The target is the bacterial molybdopterin synthase sulfur carrier subunit.

Target sequence: MKIELLLFASMKEKIGKSKIEIEANEPCTVQGLLDVLFLQYPAISPFAKSILVSVNQEFADRNEIIHARDEVAIFPPVSGG

Starting minibinder sequence: SVEDLEEMLRYLLKVGARDYKKLEKEMKKHGASEEDLRIVANFLAAREQAEELLAAGPEGEEGEEMLEEVIHDFRKETLKPFNEVKALRAQ

Backbone model:
């Protein structure tokens, strides 16, 4: 299953793209998706506990199942000044 | 960049609006506690600050700093409705 991820801010900067595809096994949880992402892009692993994920423009728990047509977005932490 | 941060904030505003609507539905079903009302007030204040900043058209390094601060605060306040909906449904 291929999942398209929307990337913002420091994620977009570190990966160099606003969208990427992640190949994942079915069924794929949010946490499972993040685990694959961190293996492919180790530089973002320090964000692992701070990343928030939305599925179809609603926040999602790490145990939520992702489907191939879902809109998935990943939100890194930002400096608060 | 300013554009990247604005893009993120606009998307977060959409996500927050959907989760906030869910909290409103749960409060109508179950009644609103004092904590629920505080969550609502804080979320609405954070949303207003975010919308005002976007409308102002922030630019440059100062614009980036303002956006980062507003995004940091809004992330916190937009998660509270989501978490409260989960808590209410688990009861």

All structures and binding effects described here are computational predictions, and none comes from an experiment.

The first variant, K22->A, is predicted to be neutral. K22, in the binder's first helix, forms a salt bridge with target E58. Alanine makes no steady contact with the target, and binder R18 also stops packing against E58. The salt bridge therefore seems dispensable, as is often true of charge pairs that compete with water. The starting sequence remains the working design.

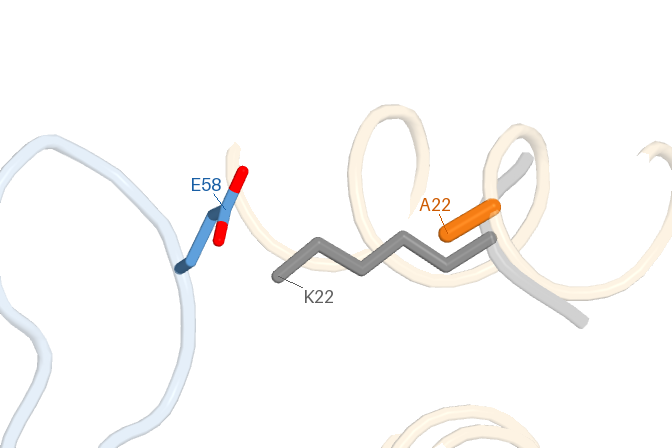
K22->A beside target E58, with the old side chain in gray, the new one in orange and the target in blue. Each close-up shows one of several predicted models, with close polar atoms joined by dashes; only those that persist from model to model count as bonds in the text.

With D19->E, predicted affinity is higher. Both acids hydrogen-bond from the first helix to the backbone of target F59, but glutamate is longer by a methylene group. Nearby, binder K14 gains a contact with target Q57, while binder V15 loses one with target S54. Glutamate may reach the backbone more comfortably, and it generally suits a helix better than aspartate does. This variant becomes the working design.

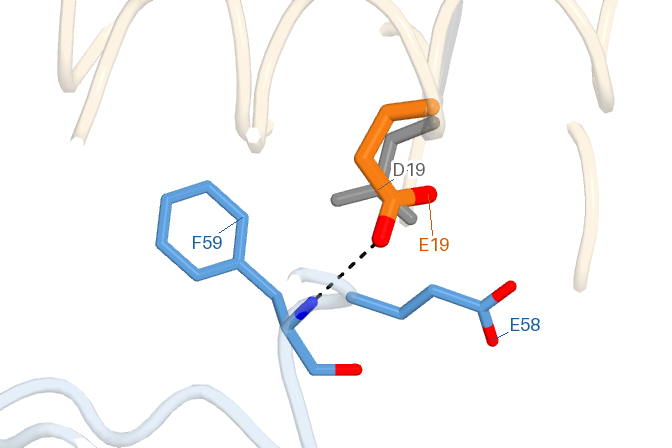
D19->E, shown with target E58 and F59.

M8->Y + V15->H is strongly disfavored by the calculation. In the working design, M8 lies against target F8, F75 and P76, and V15 against target Q57, E58 and F59. The variant cannot be placed on the target with confidence, so its contacts are unknown. Rigid rings may fit poorly where a flexible methionine and a compact valine sit, but either swap could be responsible. Neither is kept.

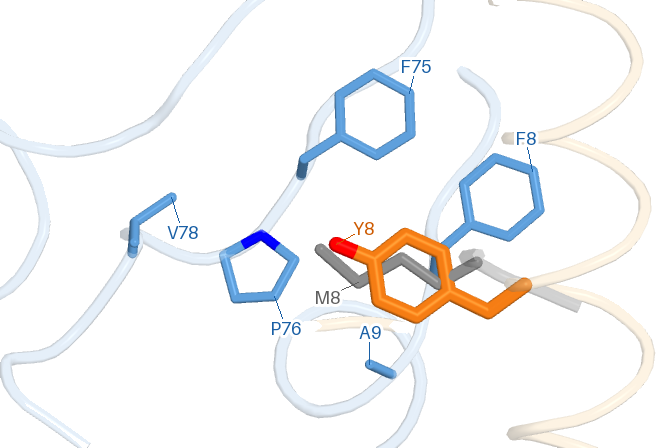
The M8->Y swap, with target F8, A9, F75, P76 and V78.

Computed binding goes down with Y11->K. The tyrosine, also in the first helix, packs against target L6, F8, E71, A73 and F75 and hydrogen-bonds to E71. Lysine forms a salt bridge with E71 and still touches F8 and F75, but loses the rest of that packing. A charge pair apparently cannot replace a broad ring on this largely nonpolar patch, and Y11 stays.

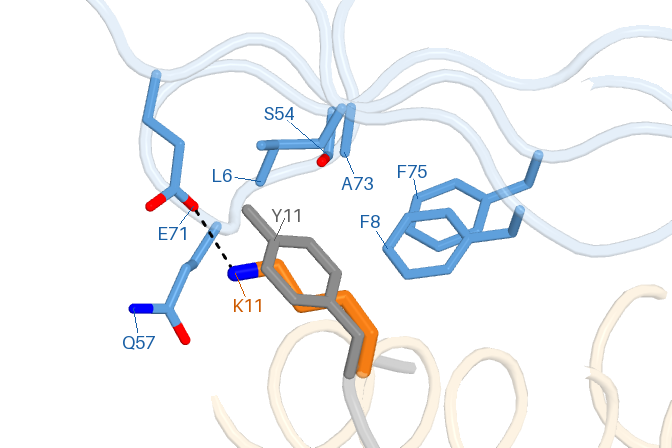
Y11->K among target L6, F8, E71, A73 and F75.

L79->S is predicted to destabilize the complex. L79, in the binder's third helix, rests on target L52 and F59. Serine still touches both, but offers much less nonpolar surface. Farther along the helix, binder F82 loses its contact with target F59 and binder K86 its salt bridge with target D61. Small gains in the first helix do not compensate, suggesting that leucine helps seat this end of the third helix. It is retained.

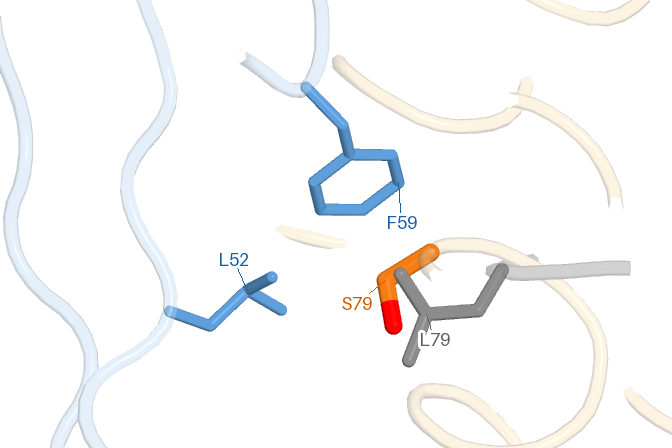
L79->S, with target L52 and F59.

For K22->G, predicted affinity is lower. Glycine gives up the lysine's packing and salt bridge with target E58. Alanine also loses the salt bridge, with no predicted cost, so the likelier explanation lies in the backbone: alanine supports a helix, whereas flexible glycine tends to loosen one. The working design keeps K22.

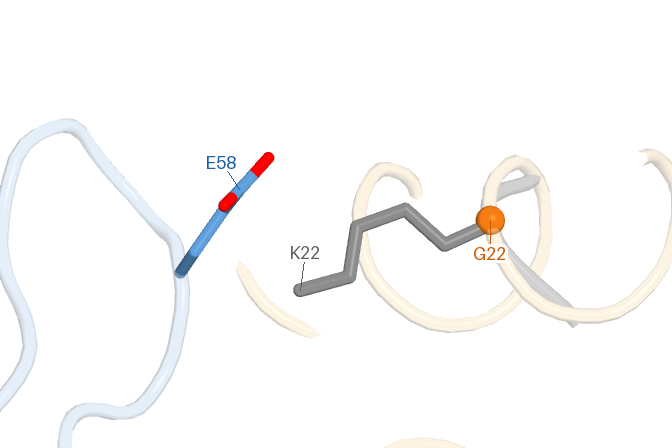
K22->G next to target E58.

V15->E is predicted to be highly deleterious. Valine packs against target Q57, E58 and F59, and with glutamate in its place the calculation finds no reliable binding arrangement. A plausible reason is that the swap pushes a longer, negatively charged side chain into a close-fitting site beside the target's own acidic E58. The swap is dropped.

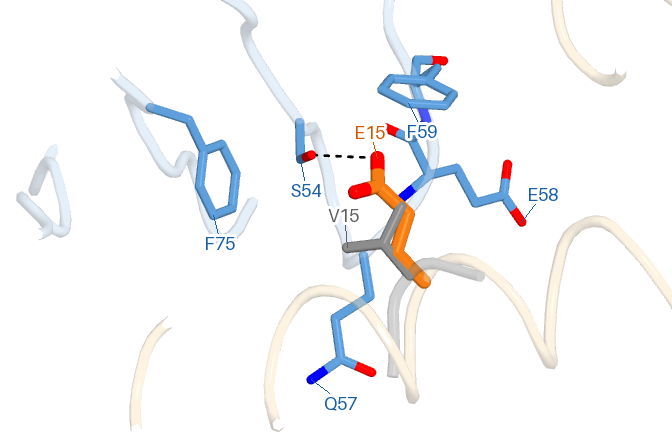
V15->E, shown with target S54, Q57, E58, F59 and F75.

The calculation disfavors R75->Q. From the third helix, arginine packs on target L52 and hydrogen-bonds to the backbone of target S50 and P76. Glutamine retains only the packing. Binder L12 and T78 also lose touch with target F59, and binder L79 with target L52, although other binder residues pick up contacts with F59. The shorter polar side chain seems to offer little in exchange for the hydrogen bonds, so R75 stays for this round.

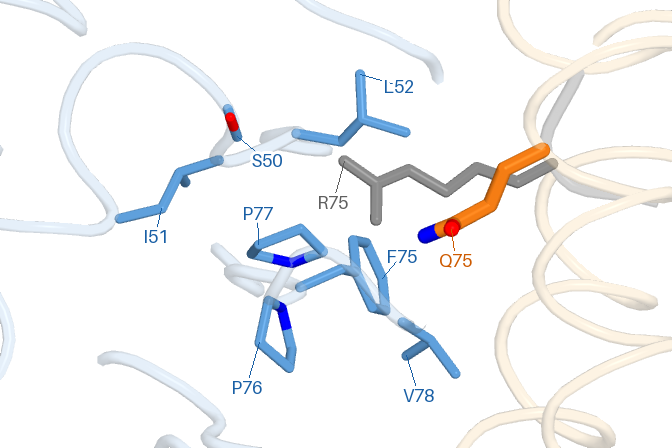
R75->Q near target S50, L52, P76 and P77.

F82->Y leaves computed binding about the same. The phenylalanine, in the third helix, packs against target F59 and A60. Tyrosine keeps the F59 contact, loses A60, and hydrogen-bonds to both the side chain and backbone of target D61. The new bonds may simply offset the lost packing and the cost of taking polar groups out of water. The working design is unchanged.

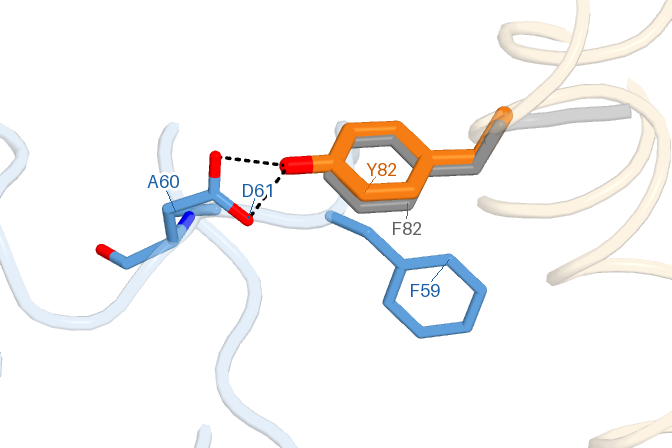
F82->Y, with target F59, A60 and D61.

T78->A + F82->H is predicted to stabilize the complex. Alanine touches target F59 as threonine does, while histidine keeps a ring against F59 and trades the A60 contact for a hydrogen bond to target D61. In the first helix, V15 and E19 gain packing, while Y11 and K14 lose some.

Alanine's preference for helices could help, as could histidine's fit beside an acid. Neither swap is tested alone, however, and tyrosine shows that a hydrogen bond to D61 need not raise predicted affinity. Both swaps enter the working design.

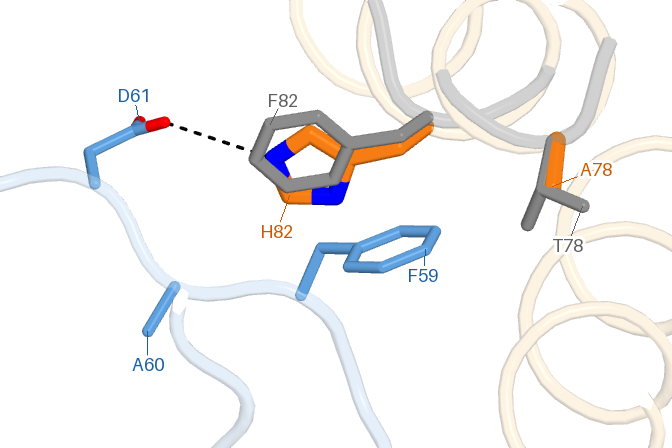
T78->A + F82->H, shown with target F59, A60 and D61.

Computed binding goes up with R75->M. Like glutamine, methionine keeps the contact with target L52 and gives up arginine's hydrogen bonds to the target backbone. Elsewhere, binder Y11 regains packing on target E71 and binder K14 on target Q57, and binder E69 now touches target G80.

Glutamine and methionine are similar in length, so their opposite outcomes suggest that a nonpolar side chain is better company for L52. The comparison is imperfect because positions 78 and 82 change between the two tests. M75 is carried forward.

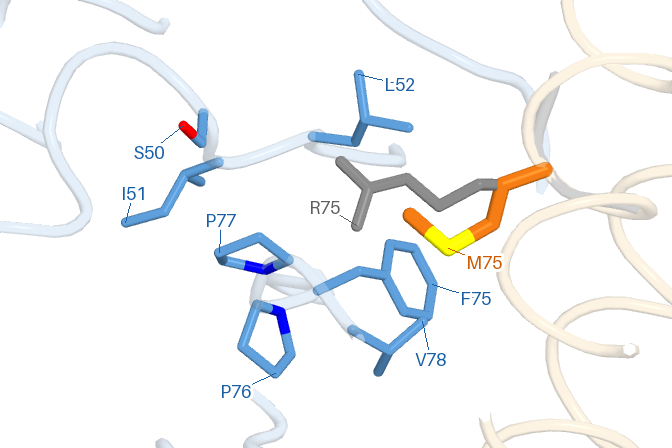
R75->M near target S50, L52, P76 and P77.

With E19->D + L79->F, predicted affinity is much lower. Aspartate still hydrogen-bonds to the backbone of target F59, but no longer packs on that residue and sits close to the like charge of target E58. Phenylalanine at binder position 79 touches F59 but loses target L52. The first swap undoes an earlier predicted gain, and the second may be too bulky for leucine's place. Their shares of the loss cannot be separated, and both are discarded.

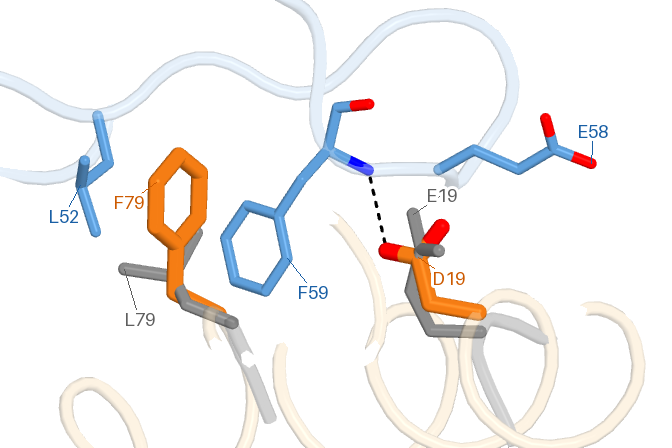
E19->D + L79->F, with target L52, E58 and F59.

E19->R is predicted to destabilize the complex severely. Glutamate packs on target F59 and hydrogen-bonds to its backbone, whereas arginine only grazes it. A positive charge might look attractive near target E58, yet no salt bridge appears. The site probably needs a hydrogen-bond acceptor, a role that either acid can fill and arginine's side chain cannot. E19 remains.

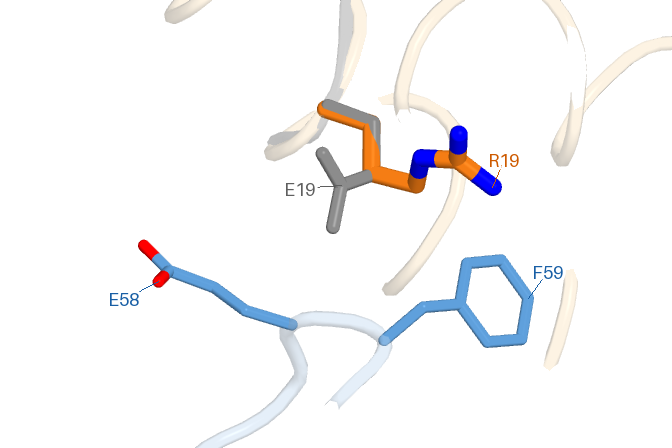
E19->R beside target E58 and F59.

Computed binding drops steeply for Y11->S + A78->E. Serine still touches target F8 and F75, but loses L6, A73 and E71, including the hydrogen bond. Glutamate at binder position 78 keeps the contact with target F59, placing a charge by a nonpolar ring. Other contacts shift too: binder L12 leaves F59, and binder E19 comes near the like charge of target E58. Losing the tyrosine is a likely contributor, given the lysine result, but the glutamate may also matter. Neither swap is adopted.

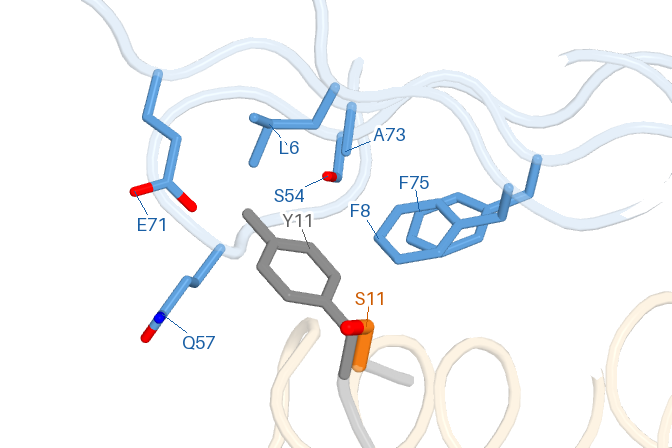
The Y11->S swap, with target L6, F8, E71, A73 and F75.

The calculation strongly disfavors H82->E. Histidine packs on target F59 and hydrogen-bonds to target D61, while glutamate loses the bond and hardly reaches F59. Binder K14, V15 and E69 lose contacts as well. Phenylalanine, tyrosine and histidine all lay a ring against F59, so the missing ring probably matters, and repulsion from D61 may add to the cost. The working design keeps H82.

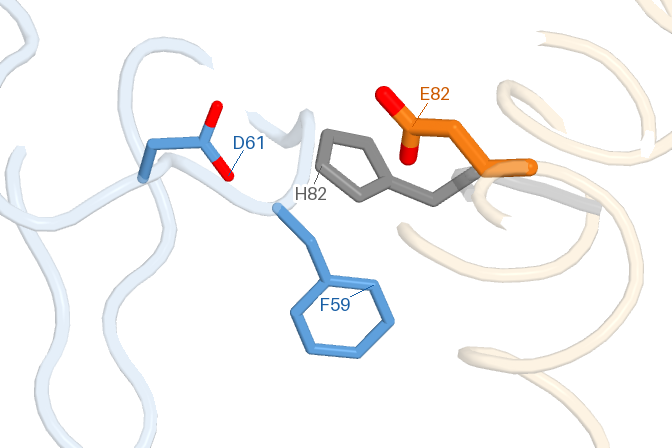
H82->E, shown with target F59 and D61.

E69->H makes little difference to predicted affinity. Glutamate, in the third helix, touches G80 in the target's C-terminal tail. Histidine keeps that contact and adds a hydrogen bond to the G80 backbone, while binder E68 gains a contact with target S79. Such a tail is likely to be mobile, which could make extra contacts there worth little. The swap is not taken up.

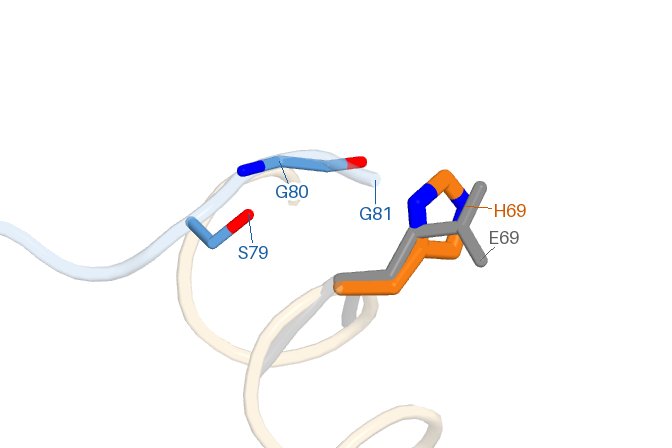
E69->H beside target S79, G80 and G81.

V15->S is predicted to be very deleterious. In the working design, valine packs against target S54, Q57, E58 and F59. Serine gains a hydrogen bond to the Q57 backbone but packs only on F59, and binder R18 loses its salt bridge with E58. Since serine is small and uncharged, bulk and charge cannot explain every loss at this position. Valine's snug nonpolar fit seems to be what counts, and it stays.

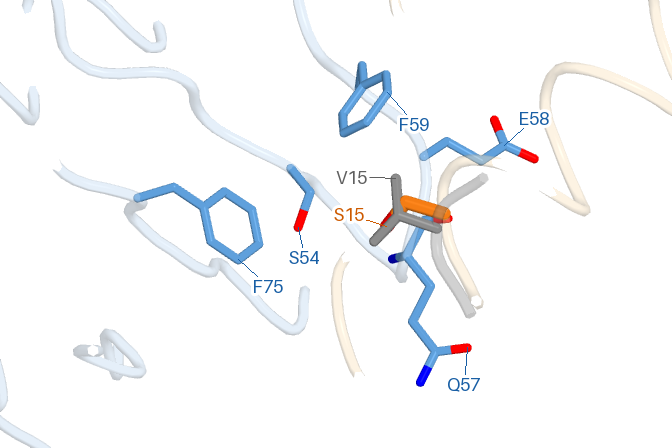
V15->S among target S54, Q57, E58, F59 and F75.

Predicted affinity falls sharply with K22->P. Proline loses the lysine's contacts with target E58, and the preceding turns of the binder helix shift their contacts: V15 leaves target S54, and R18 stops packing on E58 and hydrogen-bonds to the backbone of target N56. Proline lacks the backbone NH that a helix uses for hydrogen bonding. The order of outcomes, alanine ahead of glycine ahead of proline, matches how well each supports a helix. K22 is retained.

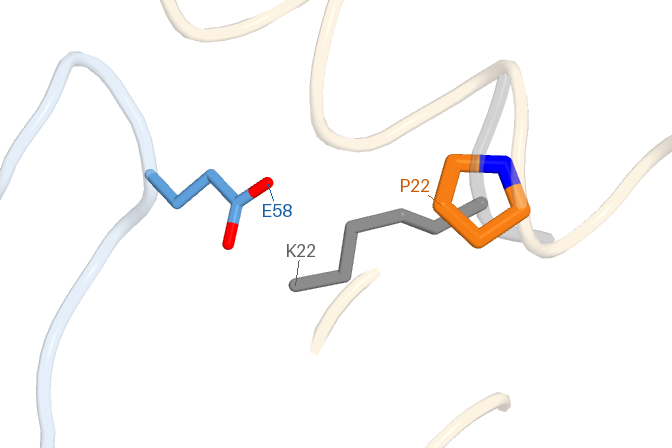
K22->P next to target E58.

The calculation is essentially indifferent to K14->R. Both long, positively charged side chains reach from the first helix to pack on target Q57, and binder Y11 gains a contact with Q57 in the variant. Arginine's larger head group forms no new hydrogen bond with the target, which may be why it adds nothing. The working design keeps lysine.

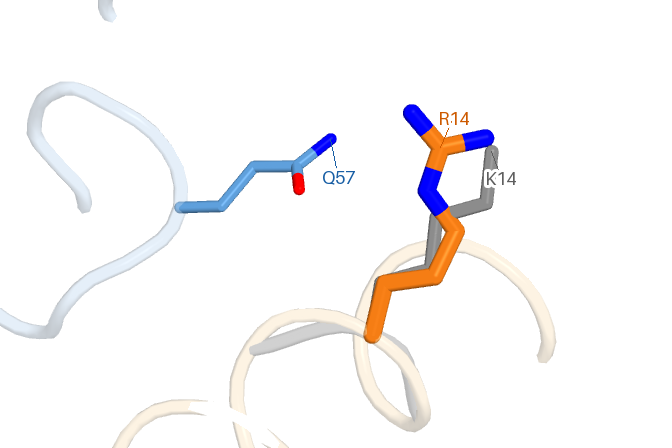
K14->R, shown with target Q57.

The best design overall carries D19->E + R75->M + T78->A + F82->H. Its predicted affinity is much higher than that of the starting design, and its interface is modelled with confidence.

Final sequence: SVEDLEEMLRYLLKVGAREYKKLEKEMKKHGASEEDLRIVANFLAAREQAEELLAAGPEGEEGEEMLEEVIHDFMKEALKPHNEVKALRAQ

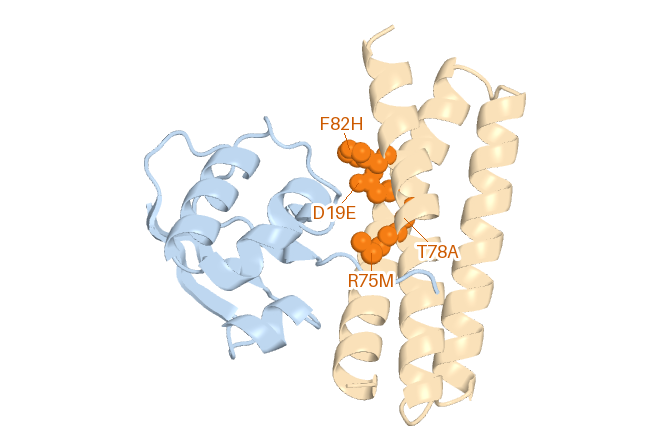
The final complex, with the target in pale blue, the binder in pale orange and the side chains that differ from the start as orange spheres.

Against this target, the predictions favor a binder that covers two nonpolar patches, around target F8 and F75 and around target L52 and F59, with well-placed polar groups at their edges. In the binder's first helix, that means a broad aromatic side chain at 11 that also hydrogen-bonds to target E71, a compact nonpolar valine at 15, and a glutamate at 19 that reaches the backbone of target F59. Binder M8 and L12 complete the packing, and binder D4 and E7 pair with target K12, although none of these is varied alone.

In the third helix, the predictions favor methionine at 75 and leucine at 79 against target L52, and a ring at 82 against target F59. Histidine at 82, hydrogen-bonded to target D61, is favored together with alanine at 78. There is more freedom at binder positions 14 and 69, and at 22 as long as the residue supports the helix.

The swaps that the predictions advise against are lysine at 11, serine or glutamate at 15, arginine at 19, glycine or proline at 22, glutamine at 75, serine at 79 and glutamate at 82. Across these variants, a new hydrogen bond or salt bridge does not by itself raise computed binding, and it tends to be a poor trade for close nonpolar packing.